A minibinder against a Microbulbifer DUF3261 protein

The target is a DUF3261 domain-containing protein from Microbulbifer, possibly a single domain of a longer chain. Its site consists mainly of β-strands, bordered by loops and helices. All structures and binding outcomes described here are computational predictions, not measurements.

Target sequence: MFGRLSACLWLLLLAGCSTQPQSQPQLRPLAPLLDGEPRQLTQHIVVQYRGEQRDLIGASLLAPEQLQVSLLTPQGVSLLDIHYDGREVTAQQHLGRSRQIPPRALLADMQLVYWPLEMLQRSLPAPWQLRESRAENTRLRQLFLRGTLYTEVRYSTVDIWRADVQLEQKVLDYGLSIRNL

Starting binder, 94 residues: MIRMVSKNLKDGSIITEQQVEENEFIVFHDGVQILMIYDEEKDEVGYLASEDFNKFSEELRKEILDVSIDLTLRFKSGELFKKVGPEYLWKQMQ

Structure prediction before any mutation:
């Protein structure tokens, strides 16, 4: 065991280690887990960020007792694994030492896409506001933070579970194209 | 590999605990680093607090420490991560 020298190093880390970079996602409460029959999703996700594009496979279990998400490369290498039991979010990140989108924020995006509108609205305190609109055969969700558009979700059809989905996070300036496999 | 856990406090704010070494953990409150938790000896768990932590009310500090120590013990036991990963997910989907 290292002793007192490690304590000094930890004090230096605390003094220099504020981890709120500019443009971090604003943290918000997660909604409760969905009731009913469990759902399994396998998705092709294309992430667009800073002019670059990455293909990912998402595997998820949406159940009354848990929400699980695994993000993998197309070759099957695990990148990020998340478990949420309605109270705690537990995550393992397998690649990179650089900052990535926090696992809690990824769950929040998934809920924004798939949870019933009313359930999300009950879970979102001020200054968050969520609205949904429909046009012809499509659906649009818009999440606002203090009146500014924070995230926008476009659905290719009104059926949330069958739609191809385009999510744009306006603050961090990333996009997700999601297609169920 | 980076392991972490987060949960809400009573006031709706969020504690995140991230493992940085086998026996060393950083605690964030709403994204701001406030504690380092470490195991100095087998029977002791210590912590180092930031200025931001010291500015919280006594009740909030107590809640943060109670939650963080509980999370640290569950990190060390390994139980916290038995349900995280594609192997576990695959079995649940079968």
């Amino acid at each position: 065991m290292f002793g007192r020298l490690s304590a000094c190093l930890w004090l230096l880390l605390l003094a220099g280690c504020s981890t709120q970079p500019q443009s971090q996602p604003q943290l918000r409460p997660l909604a409760p887990l969905l009731d009913g029959e469990p759902r399994q999703l396998t998705q092709h996700i294309v992430v667009q960020y800073r002019g670059e594009q990455r293909d990912l496979i998402g595997a998820s279990l949406l159940a009354p007792e848990q929400l699980q998400v695994s993000l993998l490369t197309p070759q099957g290498v695990s990148l990020l694994d998340i478990h949420y039991d309605g109270r705690e979010v537990t995550a393992q990140q397998h690649l990179g030492r650089s900052r990535q989108i926090p696992p809690r924020a990824l769950l929040a995006d998934m809920q924004l896409v798939y949870w019933p509108l009313e359930m999300l609205q009950r879970s979102l305190p001020a200054p968050w506001q969520l609205r949904e609109s429909r046009a012809e055969n499509t659906r649009l969700r818009q999440l606002f933070l203090r009146g500014t558009l924070y995230t926008e979700v476009r659905y290719s059809t009104v059926d949330i579970w069958r739609a191809d989905v385009q999510l744009e996070q306006k603050v961090l300036d990333y996009g997700l194209s999601i297609r169920n496999l | 590999m980076i392991r972490m856990v987060s949960k809400n406090l009573k006031d709706g704010s969020i504690i995140t605990e991230q493992q940085v070494e086998e026996n060393e953990f950083i605690v964030f409150h709403d994204g701001v680093q406030i504690l380092m938790i470490y195991d100095e000896e087998k029977d002791e768990v210590g912590y180092l607090a930031s200025e931001d932590f010291n500015k919280f009310s006594e009740e909030l500090r107590k809640e943060i420490l109670d939650v963080s120590i509980d999370l640290t013990l569950r990190f060390k036991s390994g139980e916290l991560f038995k349900k995280v990963g594609p192997e576990y997910l695959w079995k649940q989907m079968q």

The binder's first strand pairs with the target strand running from Val89 to Gln93, while a binder loop and helix cover the neighboring sheet. Each variant is made from, and compared with, the best design so far, called the baseline.

The Met93Ile variant shows a large loss in predicted affinity. Met93, in the binder's third helix, rests against target Gln40 and hydrogen-bonds to it through the backbone. With isoleucine, no reliable pose emerges. A side chain that branches close to the backbone may suit this helix and contact less well than flexible methionine.

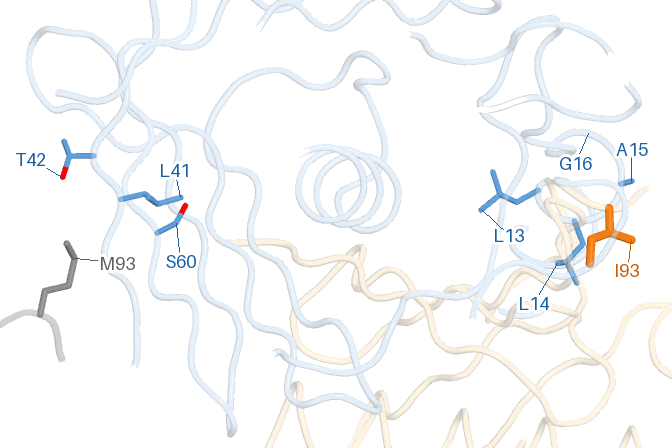
Met93Ile laid onto the baseline pose near target Leu41, Thr42 and Ser60, with the old side chain gray, the new one orange and target residues blue. Dashes in these pictures mark polar contacts in a single prediction; the text goes by what most predictions agree on, which may be fewer bonds.

For Val32His, computed binding falls far below the baseline. Val32, in the binder's fourth strand, has no persistent target contact, yet the variant cannot be placed with confidence. The contacts offer no explanation, though a polar ring might disturb the binder's own packing.

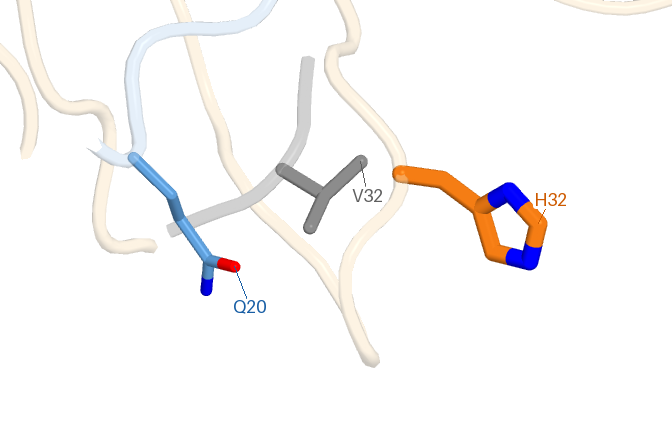
Val32His laid onto the baseline pose near target Gln20.

If the binder acquires Leu35Phe, the complex is expected to be much less stable. Leu35 lies in the same strand and also lacks a steady contact. The pose becomes uncertain, perhaps because the hydrophobic replacement is too bulky and rigid.

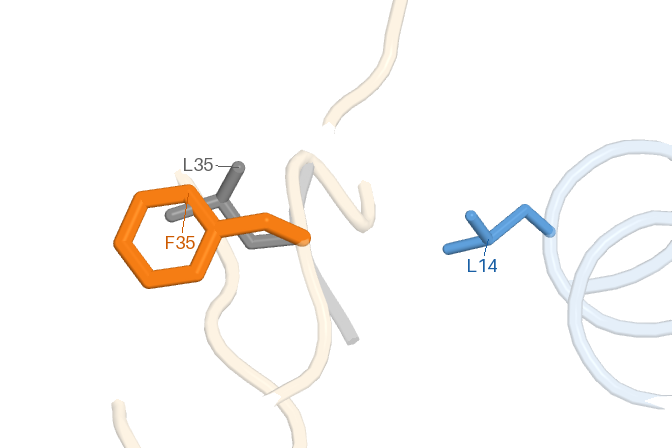
Leu35Phe laid onto the baseline pose near target Leu14.

With Phe81Ala in place, the modelled binder falls well short of the baseline. The ring of Phe81, on a binder loop, lies against target Thr90 and Gln92, while alanine keeps no steady contact. The pose shifts, and binder Val84 loses its packing on target Asp81 and its backbone hydrogen bond to target Gln92. The ring probably anchors the loop.

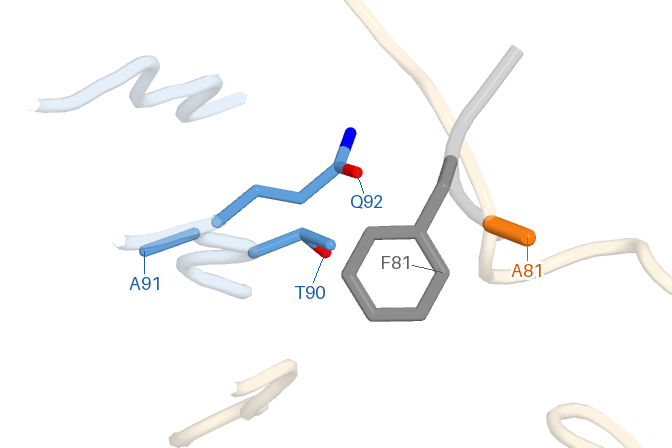
Phe81Ala with target Thr90, Ala91 and Gln92.

Lys83Asn yields a binder predicted to grip the target more firmly. Both side chains at this loop position lean on target His83, so the visible differences lie elsewhere. Binder Val5 and Leu80 now meet target Thr90, and binder Leu35 meets target Trp10, although binder Val84 gives up its packing on Thr90 and its hydrogen bond to target Gln92. The shorter, neutral residue may let the loop settle more favorably. This variant becomes the baseline.

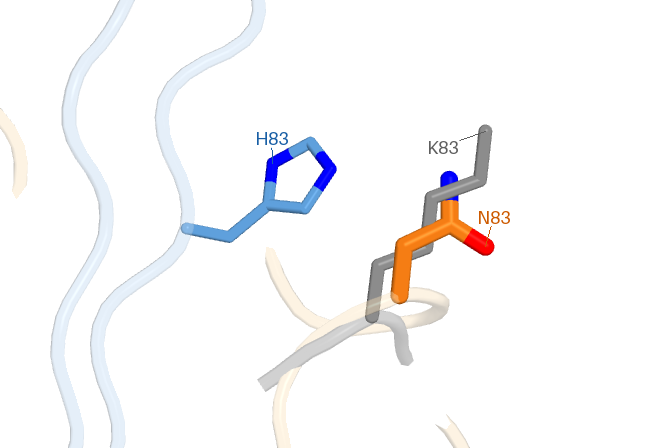
Lys83Asn with target His83.

The Glu41Asp variant leaves predicted affinity about the same. Neither acid holds a target contact from this binder loop, and shortening the side chain preserves its charge. A new contact between binder Val20 and target Trp10 brings no evident benefit, and the change is not kept.

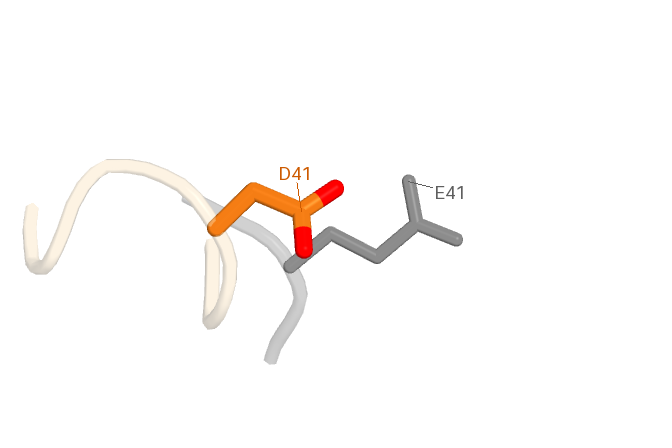
Glu41Asp, with no target residue near enough to draw.

For Val84Phe, computed binding is roughly level with the baseline. Binder Val84 sits on target Asp81 and Gln92, and the larger ring also reaches Gln68, Ile82, His83 and Ala91. The pose shifts, adding backbone hydrogen bonds to target Thr90 and Gln68, but binder Leu35, Phe81 and Asn83 each lose packing. Gains and losses appear to cancel, and valine stays.

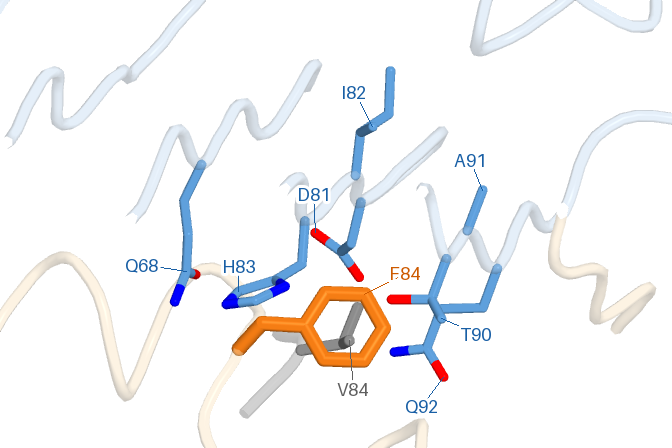
Val84Phe with target Gln68, Asp81, His83 and Gln92.

Should the binder acquire Ser50Val, a far less stable complex is predicted. Ser50 occupies a binder loop without steady target contact, and the variant has no dependable pose. Contacts do not account for this, but the loop may need serine's small size or its hydroxyl.

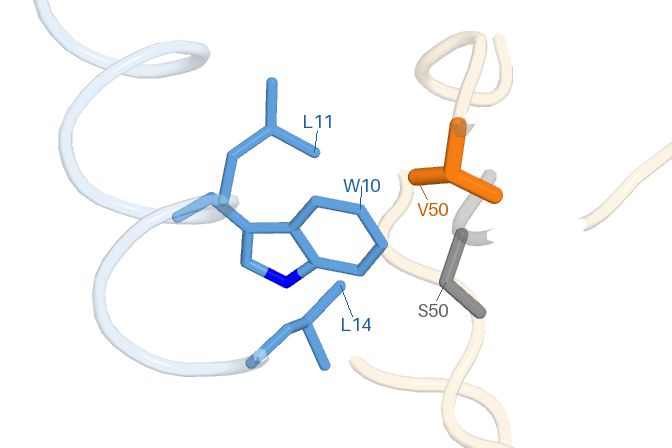
Ser50Val laid onto the baseline pose near target Trp10, Leu11 and Leu14.

With Lys7Phe, the binder is predicted to underperform the baseline. Lys7, in the first strand, forms a salt bridge with target Glu88 while lying near the like charge of target Arg87. Phenylalanine packs against both but pairs with neither charge. Relief from repulsion, and new contacts at binder Ile14 and Leu35, seem not to repay the lost attraction.

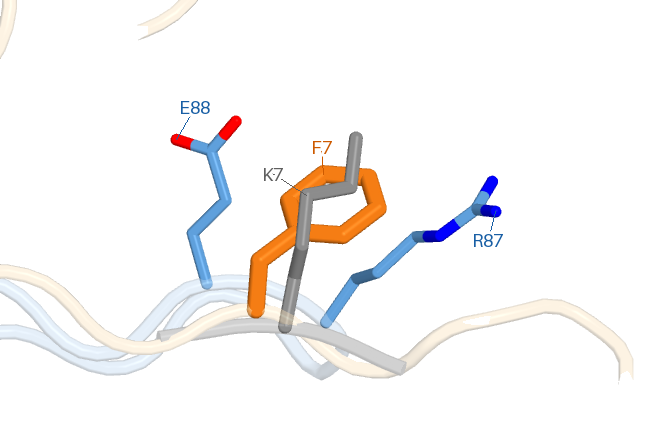
Lys7Phe with target Arg87 and Glu88.

Phe81Gln gives a binder with a much weaker modelled grip. Like alanine, glutamine fails to hold the ring's contacts with target Thr90 and Gln92. Binder Arg3 also lets go of target Gln92, and binder Leu80 of Thr90, although binder Val84 gains packing. Since both a small residue and a longer polar one fare poorly, a broad nonpolar face is probably what matters.

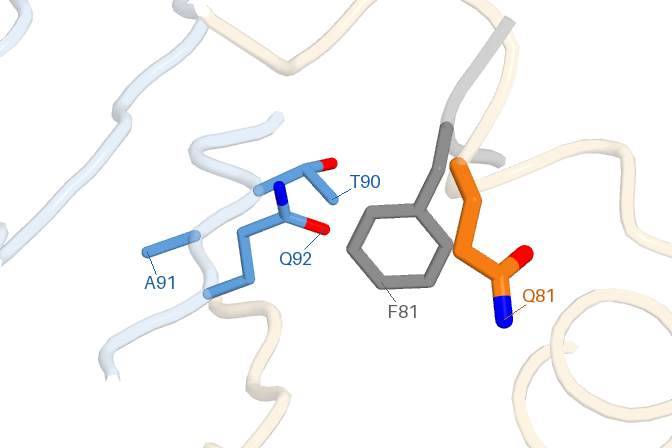
Phe81Gln with target Thr90, Ala91 and Gln92.

The Met4Val variant brings a large drop in predicted affinity. Met4, in the binder's pairing strand, hydrogen-bonds backbone to backbone with target Ala91 and extends its side chain to target Pro103. Valine generally suits strands, yet here no pose is convincing, perhaps because it lacks methionine's reach.

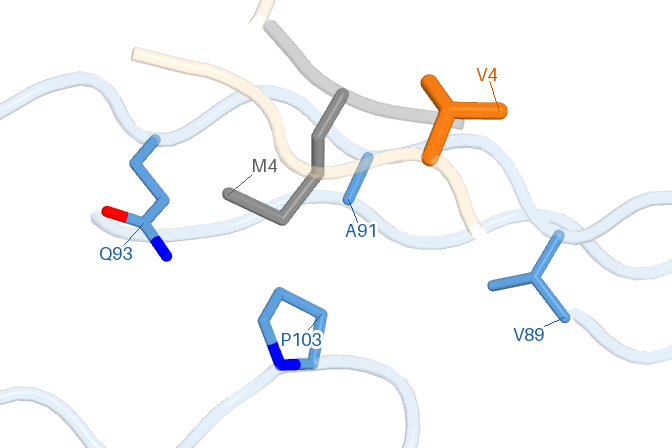
Met4Val laid onto the baseline pose near target Ala91 and Pro103.

For Leu71Trp, the computed result is a gain over the baseline. Leu71, in the binder's second helix, only grazes target Glu88. Tryptophan packs against it and forms a hydrogen bond, presumably through the indole NH. This appears to outweigh the loss of the salt bridge from binder Lys7. Meanwhile, binder Phe81 trades target Gln92 for Ala91. The baseline is now Lys83Asn/Leu71Trp.

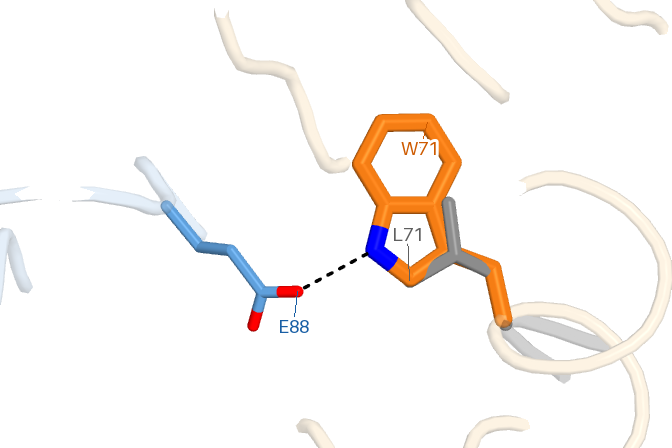
Leu71Trp with target Glu88.

If the binder takes on Ile2Met, the complex is expected to be about as stable as before. Both residues hydrogen-bond to target Gln93 through the backbone, which may explain the tolerance. Methionine adds packing on target Gln100 and binder Pro86 meets target Ser78, but binder Trp71 loses its packing on Glu88. Isoleucine is retained.

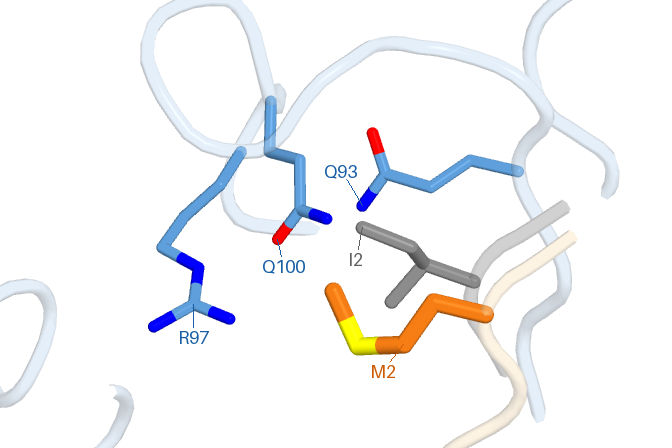
Ile2Met with target Gln93, Arg97 and Gln100.

With Met4Pro in place, the binder falls below the baseline in predicted binding. Proline keeps a backbone hydrogen bond with target Ala91 and packs there, but does not reach target Pro103. Binder Arg3 loses its hydrogen bond to target Gln92, while binder Ser6 gains one to target Arg104. The penalty is milder than with valine, but both results suggest that side-chain length matters.

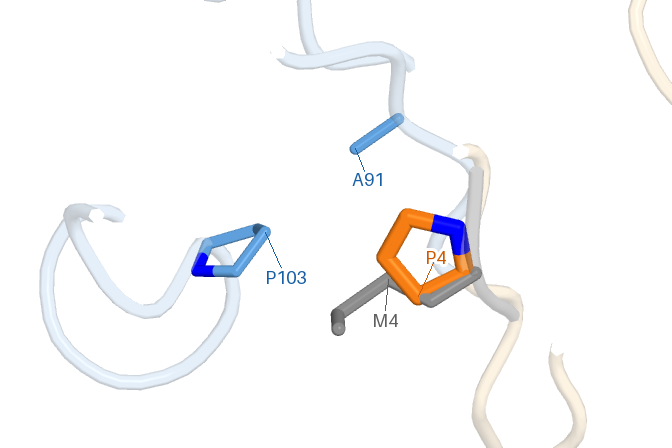
Met4Pro with target Ala91 and Pro103.

Val5Asn yields a binder expected to hold the target far less firmly. Val5, in the pairing strand, packs on target Thr90, whereas asparagine merely brushes Val89 and Thr90. Binder Trp71 leaves target Glu88 and binder Asn83 leaves target His83, and the return of the Lys7 salt bridge does not compensate. Valine's nonpolar surface and preference for strands probably both help.

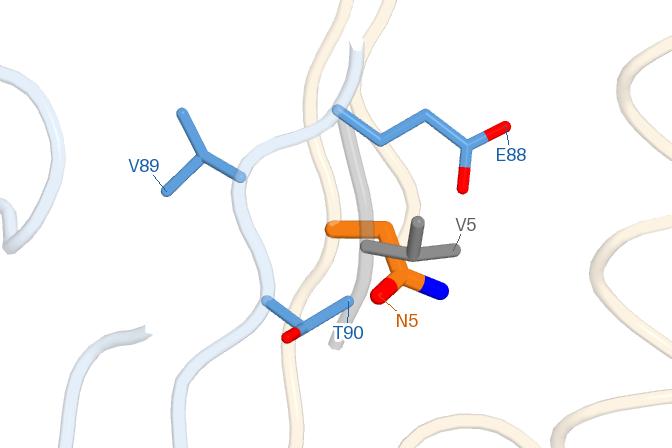
Val5Asn with target Glu88, Val89 and Thr90.

The Gly31Glu variant shows a large loss in computed affinity. Gly31, in a binder loop, makes no steady target contact, and with glutamate the pose is unresolved. The contacts leave the cause open, though the loop may require a backbone shape that glycine adopts most easily.

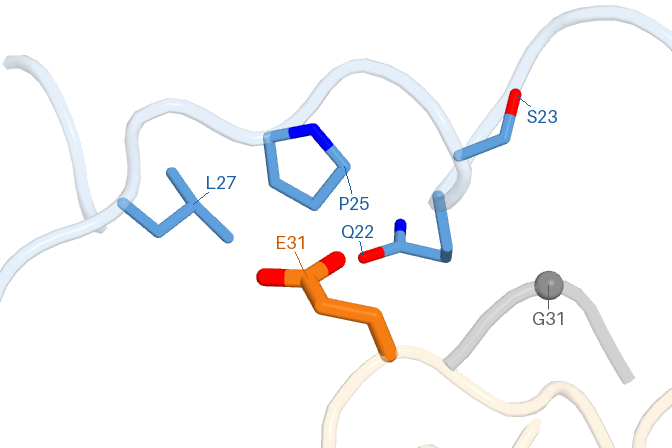
Gly31Glu laid onto the baseline pose near target Gln22, Ser23, Pro25 and Leu27.

The best design overall is Lys83Asn/Leu71Trp, with a confidently modelled interface and predicted binding far better than that of the starting binder.

Final sequence: MIRMVSKNLKDGSIITEQQVEENEFIVFHDGVQILMIYDEEKDEVGYLASEDFNKFSEELRKEILDVSIDWTLRFKSGELFKNVGPEYLWKQMQ

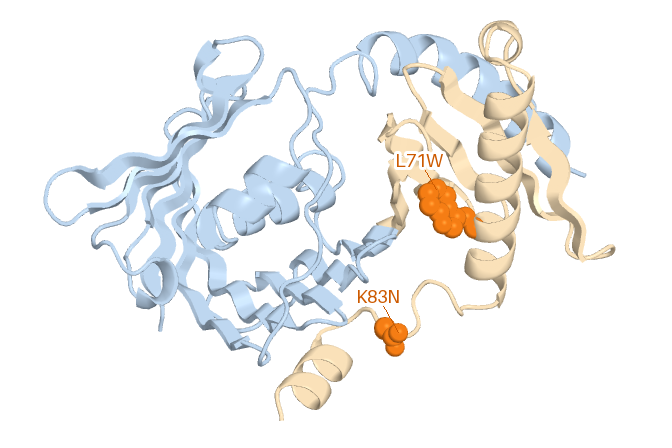
The final complex, with the target pale blue, the binder pale orange and the changed side chains as orange spheres.

The predictions favor a binder that pairs its backbone with target Val89, Ala91 and Gln93, carrying a long methionine at position 4 to reach target Pro103 and a nonpolar valine at position 5 against target Thr90. They favor an aromatic ring at binder position 81 over the same strand, asparagine over lysine at 83, and methionine over isoleucine at 93, beside target Gln40. Target Glu88 is best served by binder Trp71, with Arg74 supplying a salt bridge and Lys7 alongside. Binder Tyr88 and Leu89 complete the cover over target Ala59, Leu61 and Gln68, though neither is varied here.

Extra bulk at binder position 84, or methionine at 2, brings no clear predicted gain. The models argue against shortening residue 4, putting a polar amide at 5 or 81, removing the ring at 81, or exchanging Lys7 for an aromatic residue. They also favor preserving binder Gly31, Val32, Leu35 and Ser50, where a lack of steady target contact in the starting design does not make a residue safe to change.